# Designing a minibinder for an Ig-like domain repeat protein

The target is an Ig-like domain repeat protein from Kribbella.

Target sequence: MTDSAYEIEVSYHQFYLVVQDASPVLDPATVGPVLALDPQVPSAVIVRTGCADGPVNVTVRIGVEPLPDLATAGDRWEVGEQLVIPVEGDLYLVPPMGGPAYVVYTPPTPGLHLVRVLARGRTTHYDAVVWESSEDYDITITPVGSDPGRRTTGDDGLYRD

Starting binder sequence: SIDLDKVPEMTVLDLKHSLIQAAKYYTADEIKEMFNQVMERAPEEKKAEWLEMYEHFKRKFLQ

Predicted structure:
Amino acid sequence: MTDSAYEIEVSYHQFYLVVQDASPVLDPATVGPVLALDPQVPSAVIVRTGCADGPVNVTVRIGVEPLPDLATAGDRWEVGEQLVIPVEGDLYLVPPMGGPAYVVYTPPTPGLHLVRVLARGRTTHYDAVVWESSEDYDITITPVGSDPGRRTTGDDGLYRD
Amino acid sequence: SIDLDKVPEMTVLDLKHSLIQAAKYYTADEIKEMFNQVMERAPEEKKAEWLEMYEHFKRKFLQ
């Protein structure tokens, strides 16, 4: 398993995990506490951030790990969400308003993938413009044969339904 | 790309996003000159934050 770390620029409380050359638009019907989707861009996940604009830290791991029990002592993650998307090509971490983007995943075959995102620090500078990162995201991407259902864990108080 | 007559009305994010778009078409030296012209017209109370934004912009977007 290879861990890769990135610093990604957020705009409009968002950064994207998306196939090349696509720009998803958040559909309000799809929003969860951490993730949102665009039905017109199926190979994409929109990550909802605490800060409105500025850098955040993202670690991407390829593998199969369940959502952690955030109530366990010593667990530093505050909230998490996972869902399945079809992945039809290379996935990139993309800043919404431009700047450096990074290819983070090449699917061994096109198909369904479970995307899990854990987040911490989203309340520290909520709705602020920041110049230094203080929010961390851990993204796991795993091929799957079927959809186990969209799930959440933990709660940092943001974006509640 | 930046309307210098509208600088007093701009927010720091208006400027940041304008510079990001400008970086698609202009050299770092041209961007520096654009920023200097903006700062000549900036309200004094905004200058410190806009300078902080510009240092961040240079580090993240002008490489």
């Amino acid at each position: 398993m290879t861990d890769s770390a990135y610093e990604i620029e957020v705009s409009y409380h968002q950064f994207y995990l998306v196939v090349q050359d696509a720009s998803p638009v958040l559909d309000p019907a799809t929003v969860g506490p951490v993730l949102a989707l665009d039905p017109q861009v199926p190979s994409a996940v929109i990550v909802r951030t605490g800060c409105a604009d500025g850098p955040v830290n993202v670690t991407v791991r390829i593998g199969v790990e369940p959502l952690p029990d955030l109530a366990t002592a010593g667990d530093r993650w505050e909230v998490g969400e996972q869902l399945v998307i079809p992945v039809e090509g290379d996935l990139y971490l993309v800043p919404p308003m431009g700047g450096p983007a990074y290819v983070v995943y090449t699917p061994p075959t096109p198909g369904l993938h479970l995307v899990r995102v854990l987040a911490r620090g989203r309340t520290t500078h909520y709705d602020a413009v920041v110049w230094e990162s203080s929010e961390d995201y851990d993204i796991t991407i795993t091929p799957v044969g079927s959809d186990p259902g969209r799930r959440t864990t933990g709660d940092d108080g943001l974006y509640r339904d | 790309s930046i309307d210098l007559d509208k600088v007093p009305e701009m927010t720091v994010l208006d400027l940041k996003h304008s510079l990001i778009q400008a970086a698609k078409y202009y050299t770092a030296d041209e961007i520096k000159e654009m920023f200097n012209q903006v700062m000549e017209r900036a309200p004094e109370e905004k200058k410190a934050e806009w300078l902080e934004m510009y240092e961040h912009f240079k580090r993240k977007f002008l490489q």

All structures and binding outcomes described here are computed, not measured.

## 1. Glu52 to Trp

When it comes to mutating the binder's Glu52 to Trp, predicted binding gets worse. Glu52, on helix 4, lies against Trp131 in a loop of the target, and the new indole does the same. The larger side chain finds no additional partner, though the contacts do not show why it costs affinity.

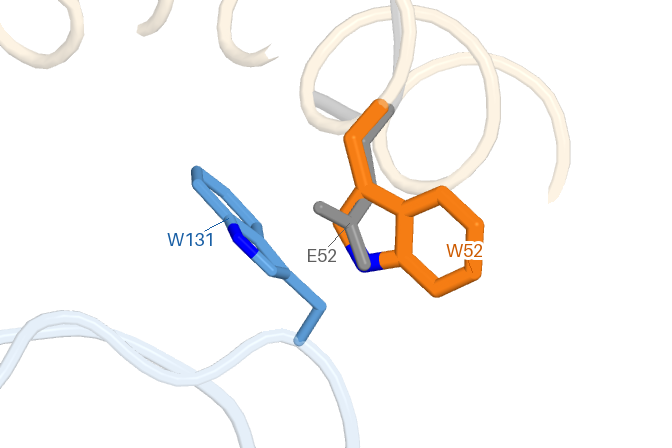
Glu52 to Trp beside target Trp131, with the old side chain in gray, the new one in orange and the target's residues in blue. Each close-up shows one of several predicted models, with close polar atoms joined by dashes; a bond that most other predictions lack is treated as absent in the text.

## 2. Val12 to Trp

Here is what mutating Val12 to Trp does to the binder: it sharply lowers predicted affinity. Val12 reaches target Trp131 from helix 2, whereas the variant cannot be placed reliably on the target. A space suited to a small, branched side chain probably has no room for an indole.

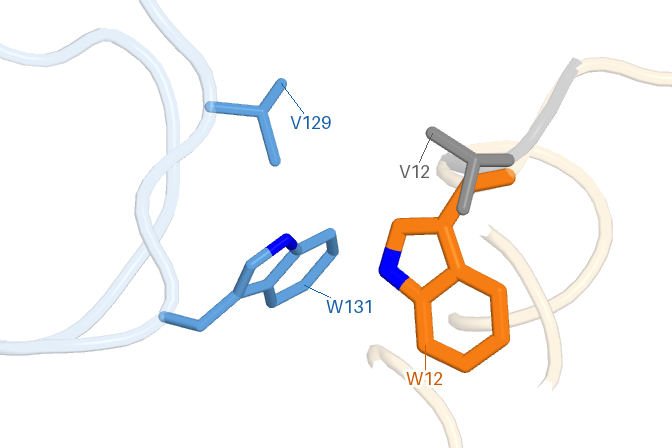
Val12 to Trp, laid onto the earlier design's pose, with target Val129 and Trp131.

## 3. Arg59 to Leu and Lys60 to Asp

Grafting Arg59 to Leu and Lys60 to Asp onto the best design so far greatly loosens its predicted grip. On helix 4, Arg59 donates a hydrogen bond to the backbone of target Trp131. Lys60 forms a salt bridge with target Glu7, hydrogen-bonds to its backbone and rests against Glu9. The variant has no dependable binding mode. Removing positive charge and adding a carboxylate beside acidic residues is a likely cause, but neither mutation can be blamed individually.

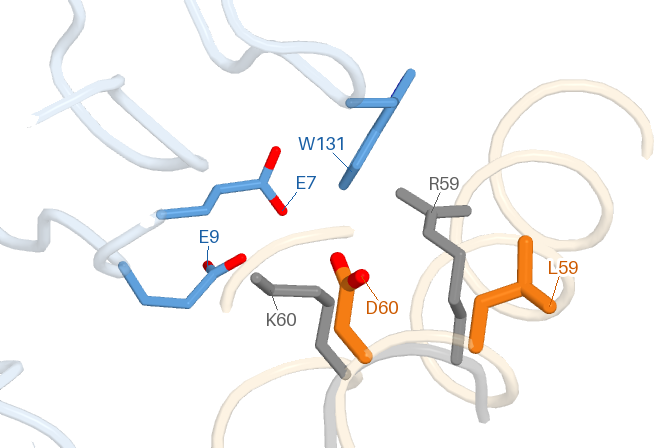
Arg59 to Leu and Lys60 to Asp, with target Glu7, Glu9 and Trp131.

## 4. His56 to Ile

If His56 is mutated to Ile, binding is expected to drop steeply. From helix 4, the histidine lies against target Pro55 and Trp131 while hydrogen-bonding to Glu9 and the Trp131 backbone. With isoleucine, the arrangement of the complex becomes uncertain. The site seems to suit a flat ring with a polar group, and isoleucine offers neither.

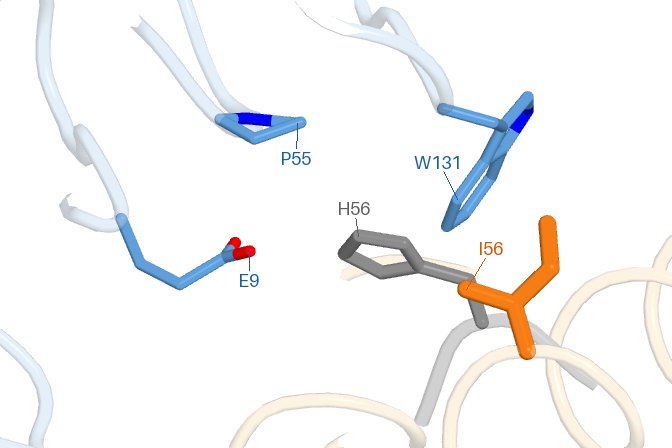
His56 to Ile, with target Glu9, Pro55 and Trp131.

## 5. Met53 to Ala

With Met53 mutated to Ala, predicted binding gets much worse, and no trustworthy complex emerges. Met53 is another helix 4 residue that leans on target Trp131. A lone methyl group probably falls short of the indole, and may also leave a gap between the binder's own helices.

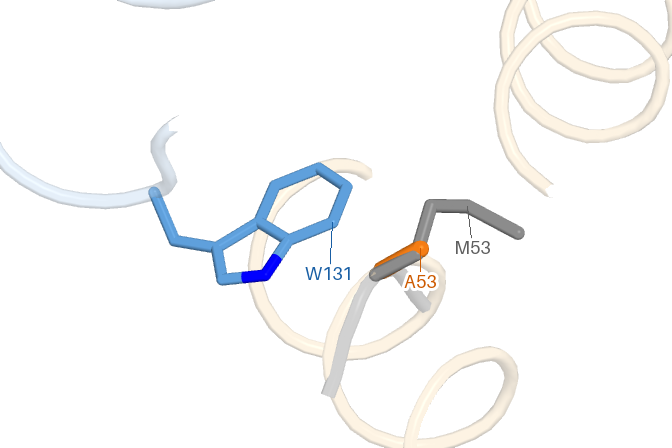
Met53 to Ala, laid onto the earlier design's pose, with target Trp131.

## 6. His17 to Gln and Phe61 to Tyr

Mutating His17 to Gln and Phe61 to Tyr lowers predicted affinity. His17, on helix 2, hydrogen-bonds to target Asp53 and sits against Met97; glutamine gives up these contacts and only grazes target Tyr12. Phe61, on helix 4, covers target Glu9 and the loop residues Gly98, Gly99 and Pro100. Tyrosine adds a hydrogen bond to Glu9 but loses Pro100. The new bond apparently does not offset the losses, which cannot be apportioned between the mutations.

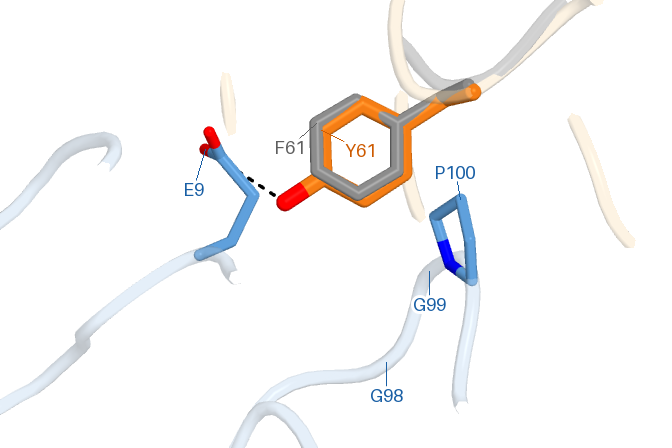
Phe61 to Tyr, with target Glu9, Gly98, Gly99 and Pro100.

## 7. Lys16 to Ile and Phe61 to Tyr

Introducing Lys16 to Ile together with Phe61 to Tyr loosens the binder's modelled grip. Lys16, on helix 2, forms salt bridges with target Glu9 and Asp53, whereas isoleucine merely brushes Trp131. Tyr61 again loses target Pro100, this time without a hydrogen bond to Glu9.

Elsewhere, binder His17 settles against target Tyr12 and Asp53, and binder Ile20 against Met97, while binder His56 loses its bond to the target's Trp131 backbone. The missing charge pairing is a plausible cause of the decline, although the tyrosine may contribute.

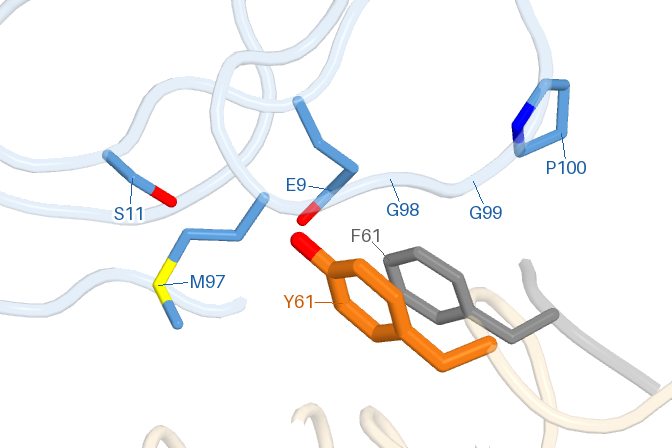
Phe61 to Tyr, with target Glu9, Ser11 and the loop from Met97 to Pro100.

## 8. Ile20 to Tyr

If Ile20 is mutated to Tyr, predicted binding falls a long way. Ile20, on helix 2, rests on target Gly98, but the variant has no well-defined position on the target. Because glycine lacks a side chain, the isoleucine lies close to the loop's backbone, where a long aromatic group probably cannot fit.

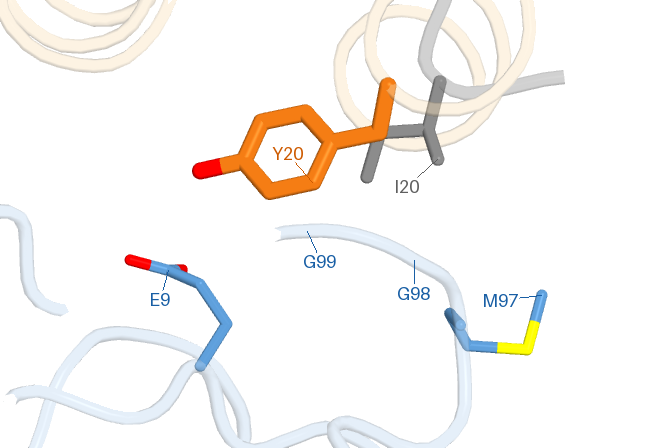
Ile20 to Tyr, with target Glu9, Met97, Gly98 and Gly99.

## 9. Met53 to Leu

In the case of Met53 to Leu, computed binding gets worse. Leucine keeps the contact with target Trp131, yet binder His17 loses its hydrogen bond to target Asp53. The branched side chain may shift how the helices sit. Together with the larger loss for alanine, this suggests that both hydrophobic bulk and methionine's flexible shape matter here.

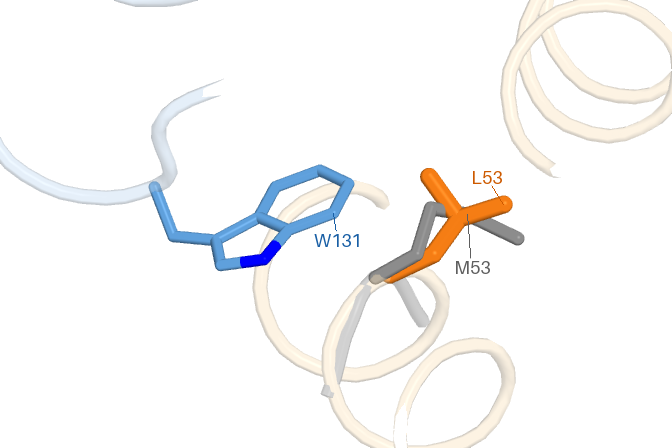
Met53 to Leu, with target Trp131.

## 10. Phe61 to Leu

Mutating Phe61 to Leu raises predicted affinity, and this variant becomes the best design so far. Leucine stays against target Glu9 but gives up the ring's contacts with Gly98, Gly99 and Pro100. Meanwhile, binder Lys16 moves against target Glu9, binder Arg59 gains a salt bridge with target Glu132, and binder Lys60 shifts its nonpolar contact from Glu9 to Glu7. The smaller side chain may let the binder settle more comfortably on this acidic surface.

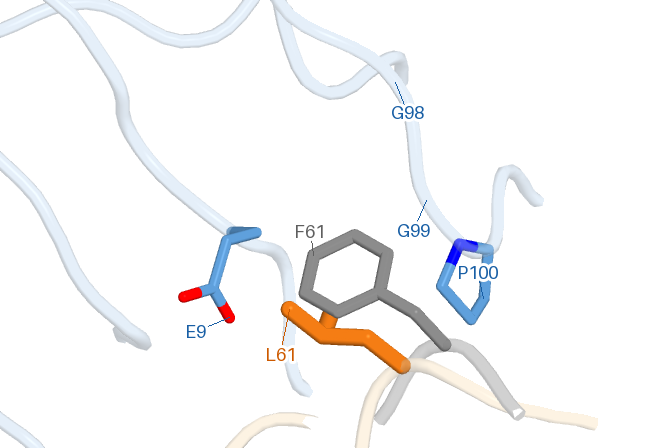
Phe61 to Leu, with target Glu9, Gly98, Gly99 and Pro100.

## 11. Lys16 to Tyr and Arg59 to Asn

Adding Lys16 to Tyr and Arg59 to Asn to the design carrying Leu61 severely weakens its predicted hold. Beforehand, Lys16 lies against target Glu9 and Asp53 and pairs with their charges, while Arg59 pairs with Glu132. Afterward, the binder's placement is unreliable. Neutral replacements cannot form salt bridges, and tyrosine may also crowd the site, but their separate effects are unknown.

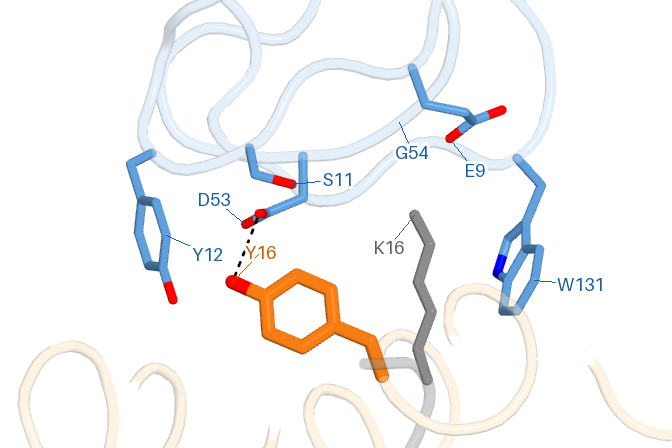
Lys16 to Tyr, with target Glu9, Ser11, Tyr12, Asp53, Gly54 and Trp131.

## 12. Leu13 to Asn

If Leu13 is mutated to Asn, binding is expected to go down sharply. Leu13, on helix 2, covers the target's strand residues Asp53 and Val129, while the variant yields no convincing complex. The position probably needs a nonpolar side chain, since burying an amide against valine sheds water without supplying a hydrogen-bond partner.

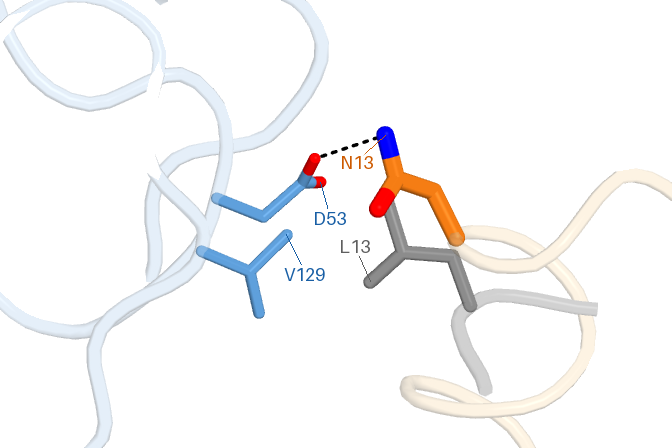
Leu13 to Asn, with target Asp53 and Val129.

## 13. His56 to Lys and Leu61 to Met

When it comes to His56 to Lys combined with Leu61 to Met, predicted binding gets far worse. His56 links target Glu9, Pro55 and Trp131, and Leu61 touches Glu9; the variant leaves no credible arrangement in which to trace such contacts. Lysine might seem a good partner for Glu9, but like isoleucine it lacks a ring to lay against Pro55 and Trp131. This variant alone cannot separate that effect from the methionine's.

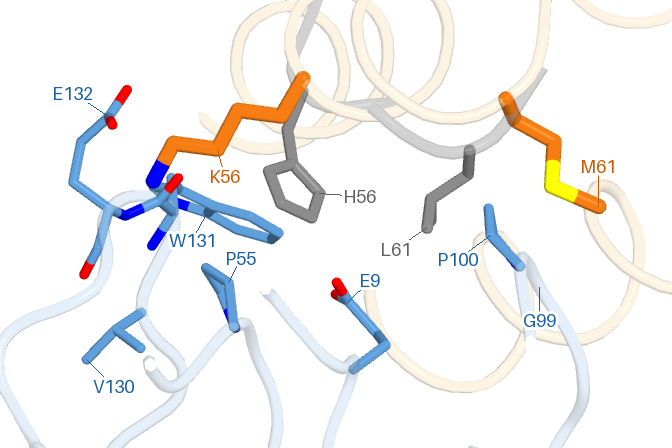
His56 to Lys and Leu61 to Met, laid onto the earlier design's pose, with target residues including Glu9, Pro55, Pro100 and Trp131.

## 14. Leu61 to Met

On its own, Leu61 to Met lowers predicted affinity. Methionine still meets target Glu9, but binder Lys16 no longer lies snugly against that residue, and binder Lys60 loses a salt bridge that it makes with target Glu132 in the best design so far. Leucine's compact shape may support these neighbors better. The loss is milder than in the previous variant, which implicates Lys56 in that larger drop.

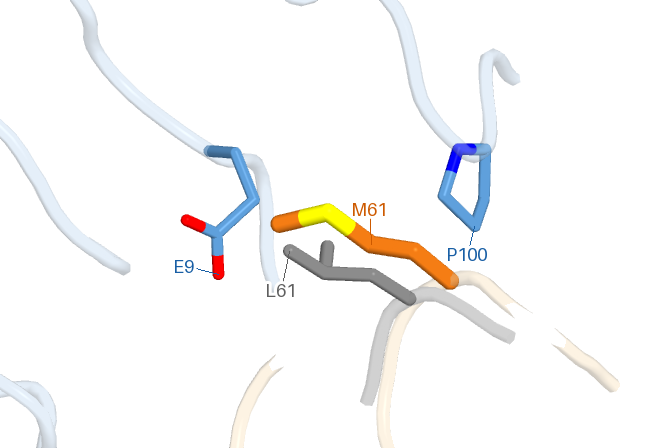
Leu61 to Met, with target Glu9 and Pro100.

## 15. Lys60 to Tyr and Leu61 to Val

Grafting Lys60 to Tyr and Leu61 to Val onto the best design so far loosens its predicted grip. Tyrosine stays against target Glu7, but offers a hydrogen bond in place of lysine's salt bridges with Glu7 and Glu132. Valine loses target Glu9 and only skims Pro100. Binder His56 moves against Glu9, while binder Lys16 eases away from it and binder Arg59 loses its pairing with Glu132. Lost charge, shorter reach or both could explain the result.

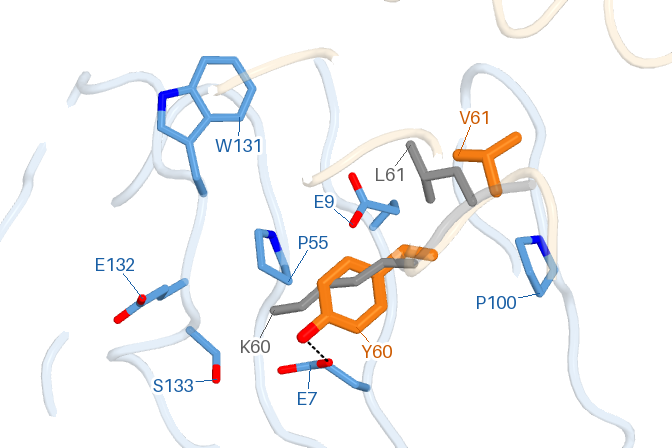
Lys60 to Tyr and Leu61 to Val, with target residues including Glu7, Glu9, Pro100 and Glu132.

## 16. Glu49 to Phe and Lys60 to Met

If Glu49 to Phe and Lys60 to Met are applied together, computed binding goes down greatly, and the binder's position becomes uncertain. Glu49, on helix 4, has only a glancing contact with target Trp131, while Lys60 pairs with Glu7 and Glu132. Methionine roughly preserves lysine's length but not its charge, which may be costly. The bulky phenylalanine could equally disturb the fit near Trp131.

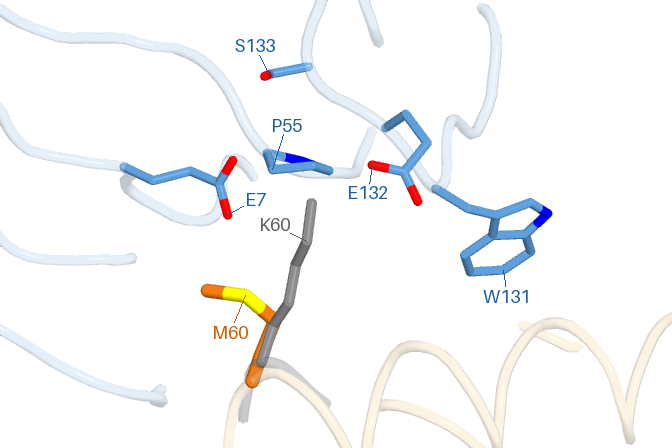
Lys60 to Met, laid onto the earlier design's pose, with target residues including Glu7, Trp131 and Glu132.

## 17. Leu13 to Val and His56 to Tyr

With Leu13 mutated to Val and His56 to Tyr, predicted binding gets better, and both mutations are kept. Valine preserves the contacts with target Asp53 and Val129. Tyrosine keeps the hydrogen bond to target Glu9 and the contacts with Pro55 and Trp131, and now also lies against Glu9, though the bond to the Trp131 backbone disappears.

Binder His17 gains contact with target Tyr12. Binder Lys16 and Lys60 sit less closely on Glu9 and Glu7, respectively, and binder Arg59 loses its salt bridge with Glu132. The result fits a preference for a nonpolar residue at 13 and a polar ring at 56, but neither mutation can take the credit alone.

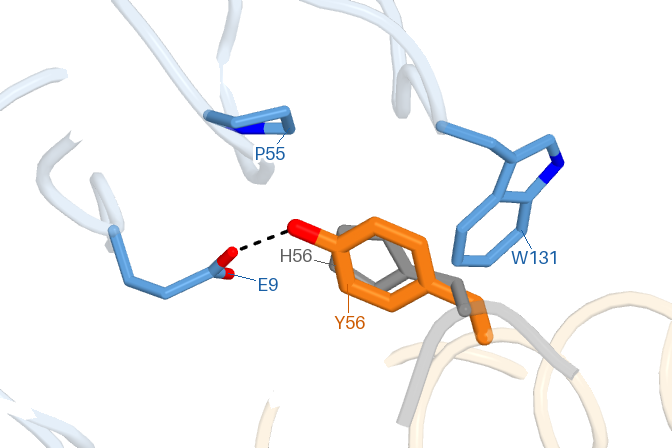
His56 to Tyr, with target Glu9, Pro55 and Trp131.

## The best design and what this target wants

The best design overall carries Leu13 to Val, His56 to Tyr and Phe61 to Leu. It is predicted to bind far better than the starting design, with a confidently modelled interface.

Final binder sequence: SIDLDKVPEMTVVDLKHSLIQAAKYYTADEIKEMFNQVMERAPEEKKAEWLEMYEYFKRKLLQ

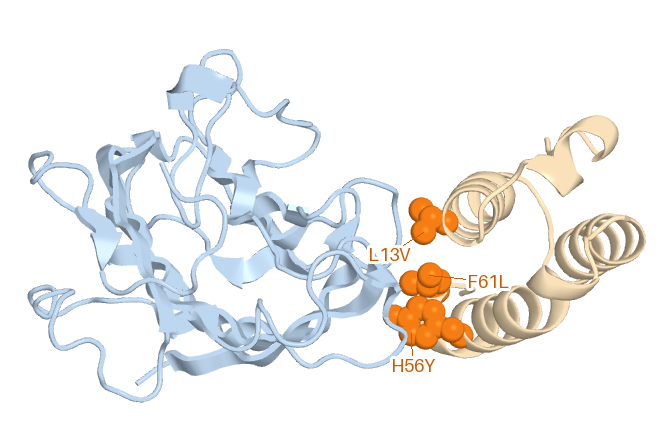
The whole final complex, with the target in pale blue, the binder in pale orange and the side chains that differ from the start as orange spheres.

The predictions favor a close fit around target Trp131, supplied by binder Val12, Glu52, Met53 and Tyr56. Position 56 appears to need a ring that can also hydrogen-bond to target Glu9. Position 13 suits an aliphatic side chain over target Asp53 and Val129, and position 20 a compact one against Gly98. At 61, leucine beside target Glu9 is preferred to phenylalanine or methionine.

They also favor positive charge facing the target's acidic residues, with binder Lys16 meeting Glu9 and Asp53, and binder Lys60 meeting Glu7. Every variant that replaces either lysine fares worse, although each carries another mutation too. Binder His17 supports this region with hydrogen bonds to target Ser11 and Asp53, and binder Gln21 bonds to the backbone of target Met97.

The changes to avoid, on these predictions, are large aromatics at binder positions 12, 20 and 52, a polar amide at 13, a shorter or branched side chain at 53, and loss of the ring at 56.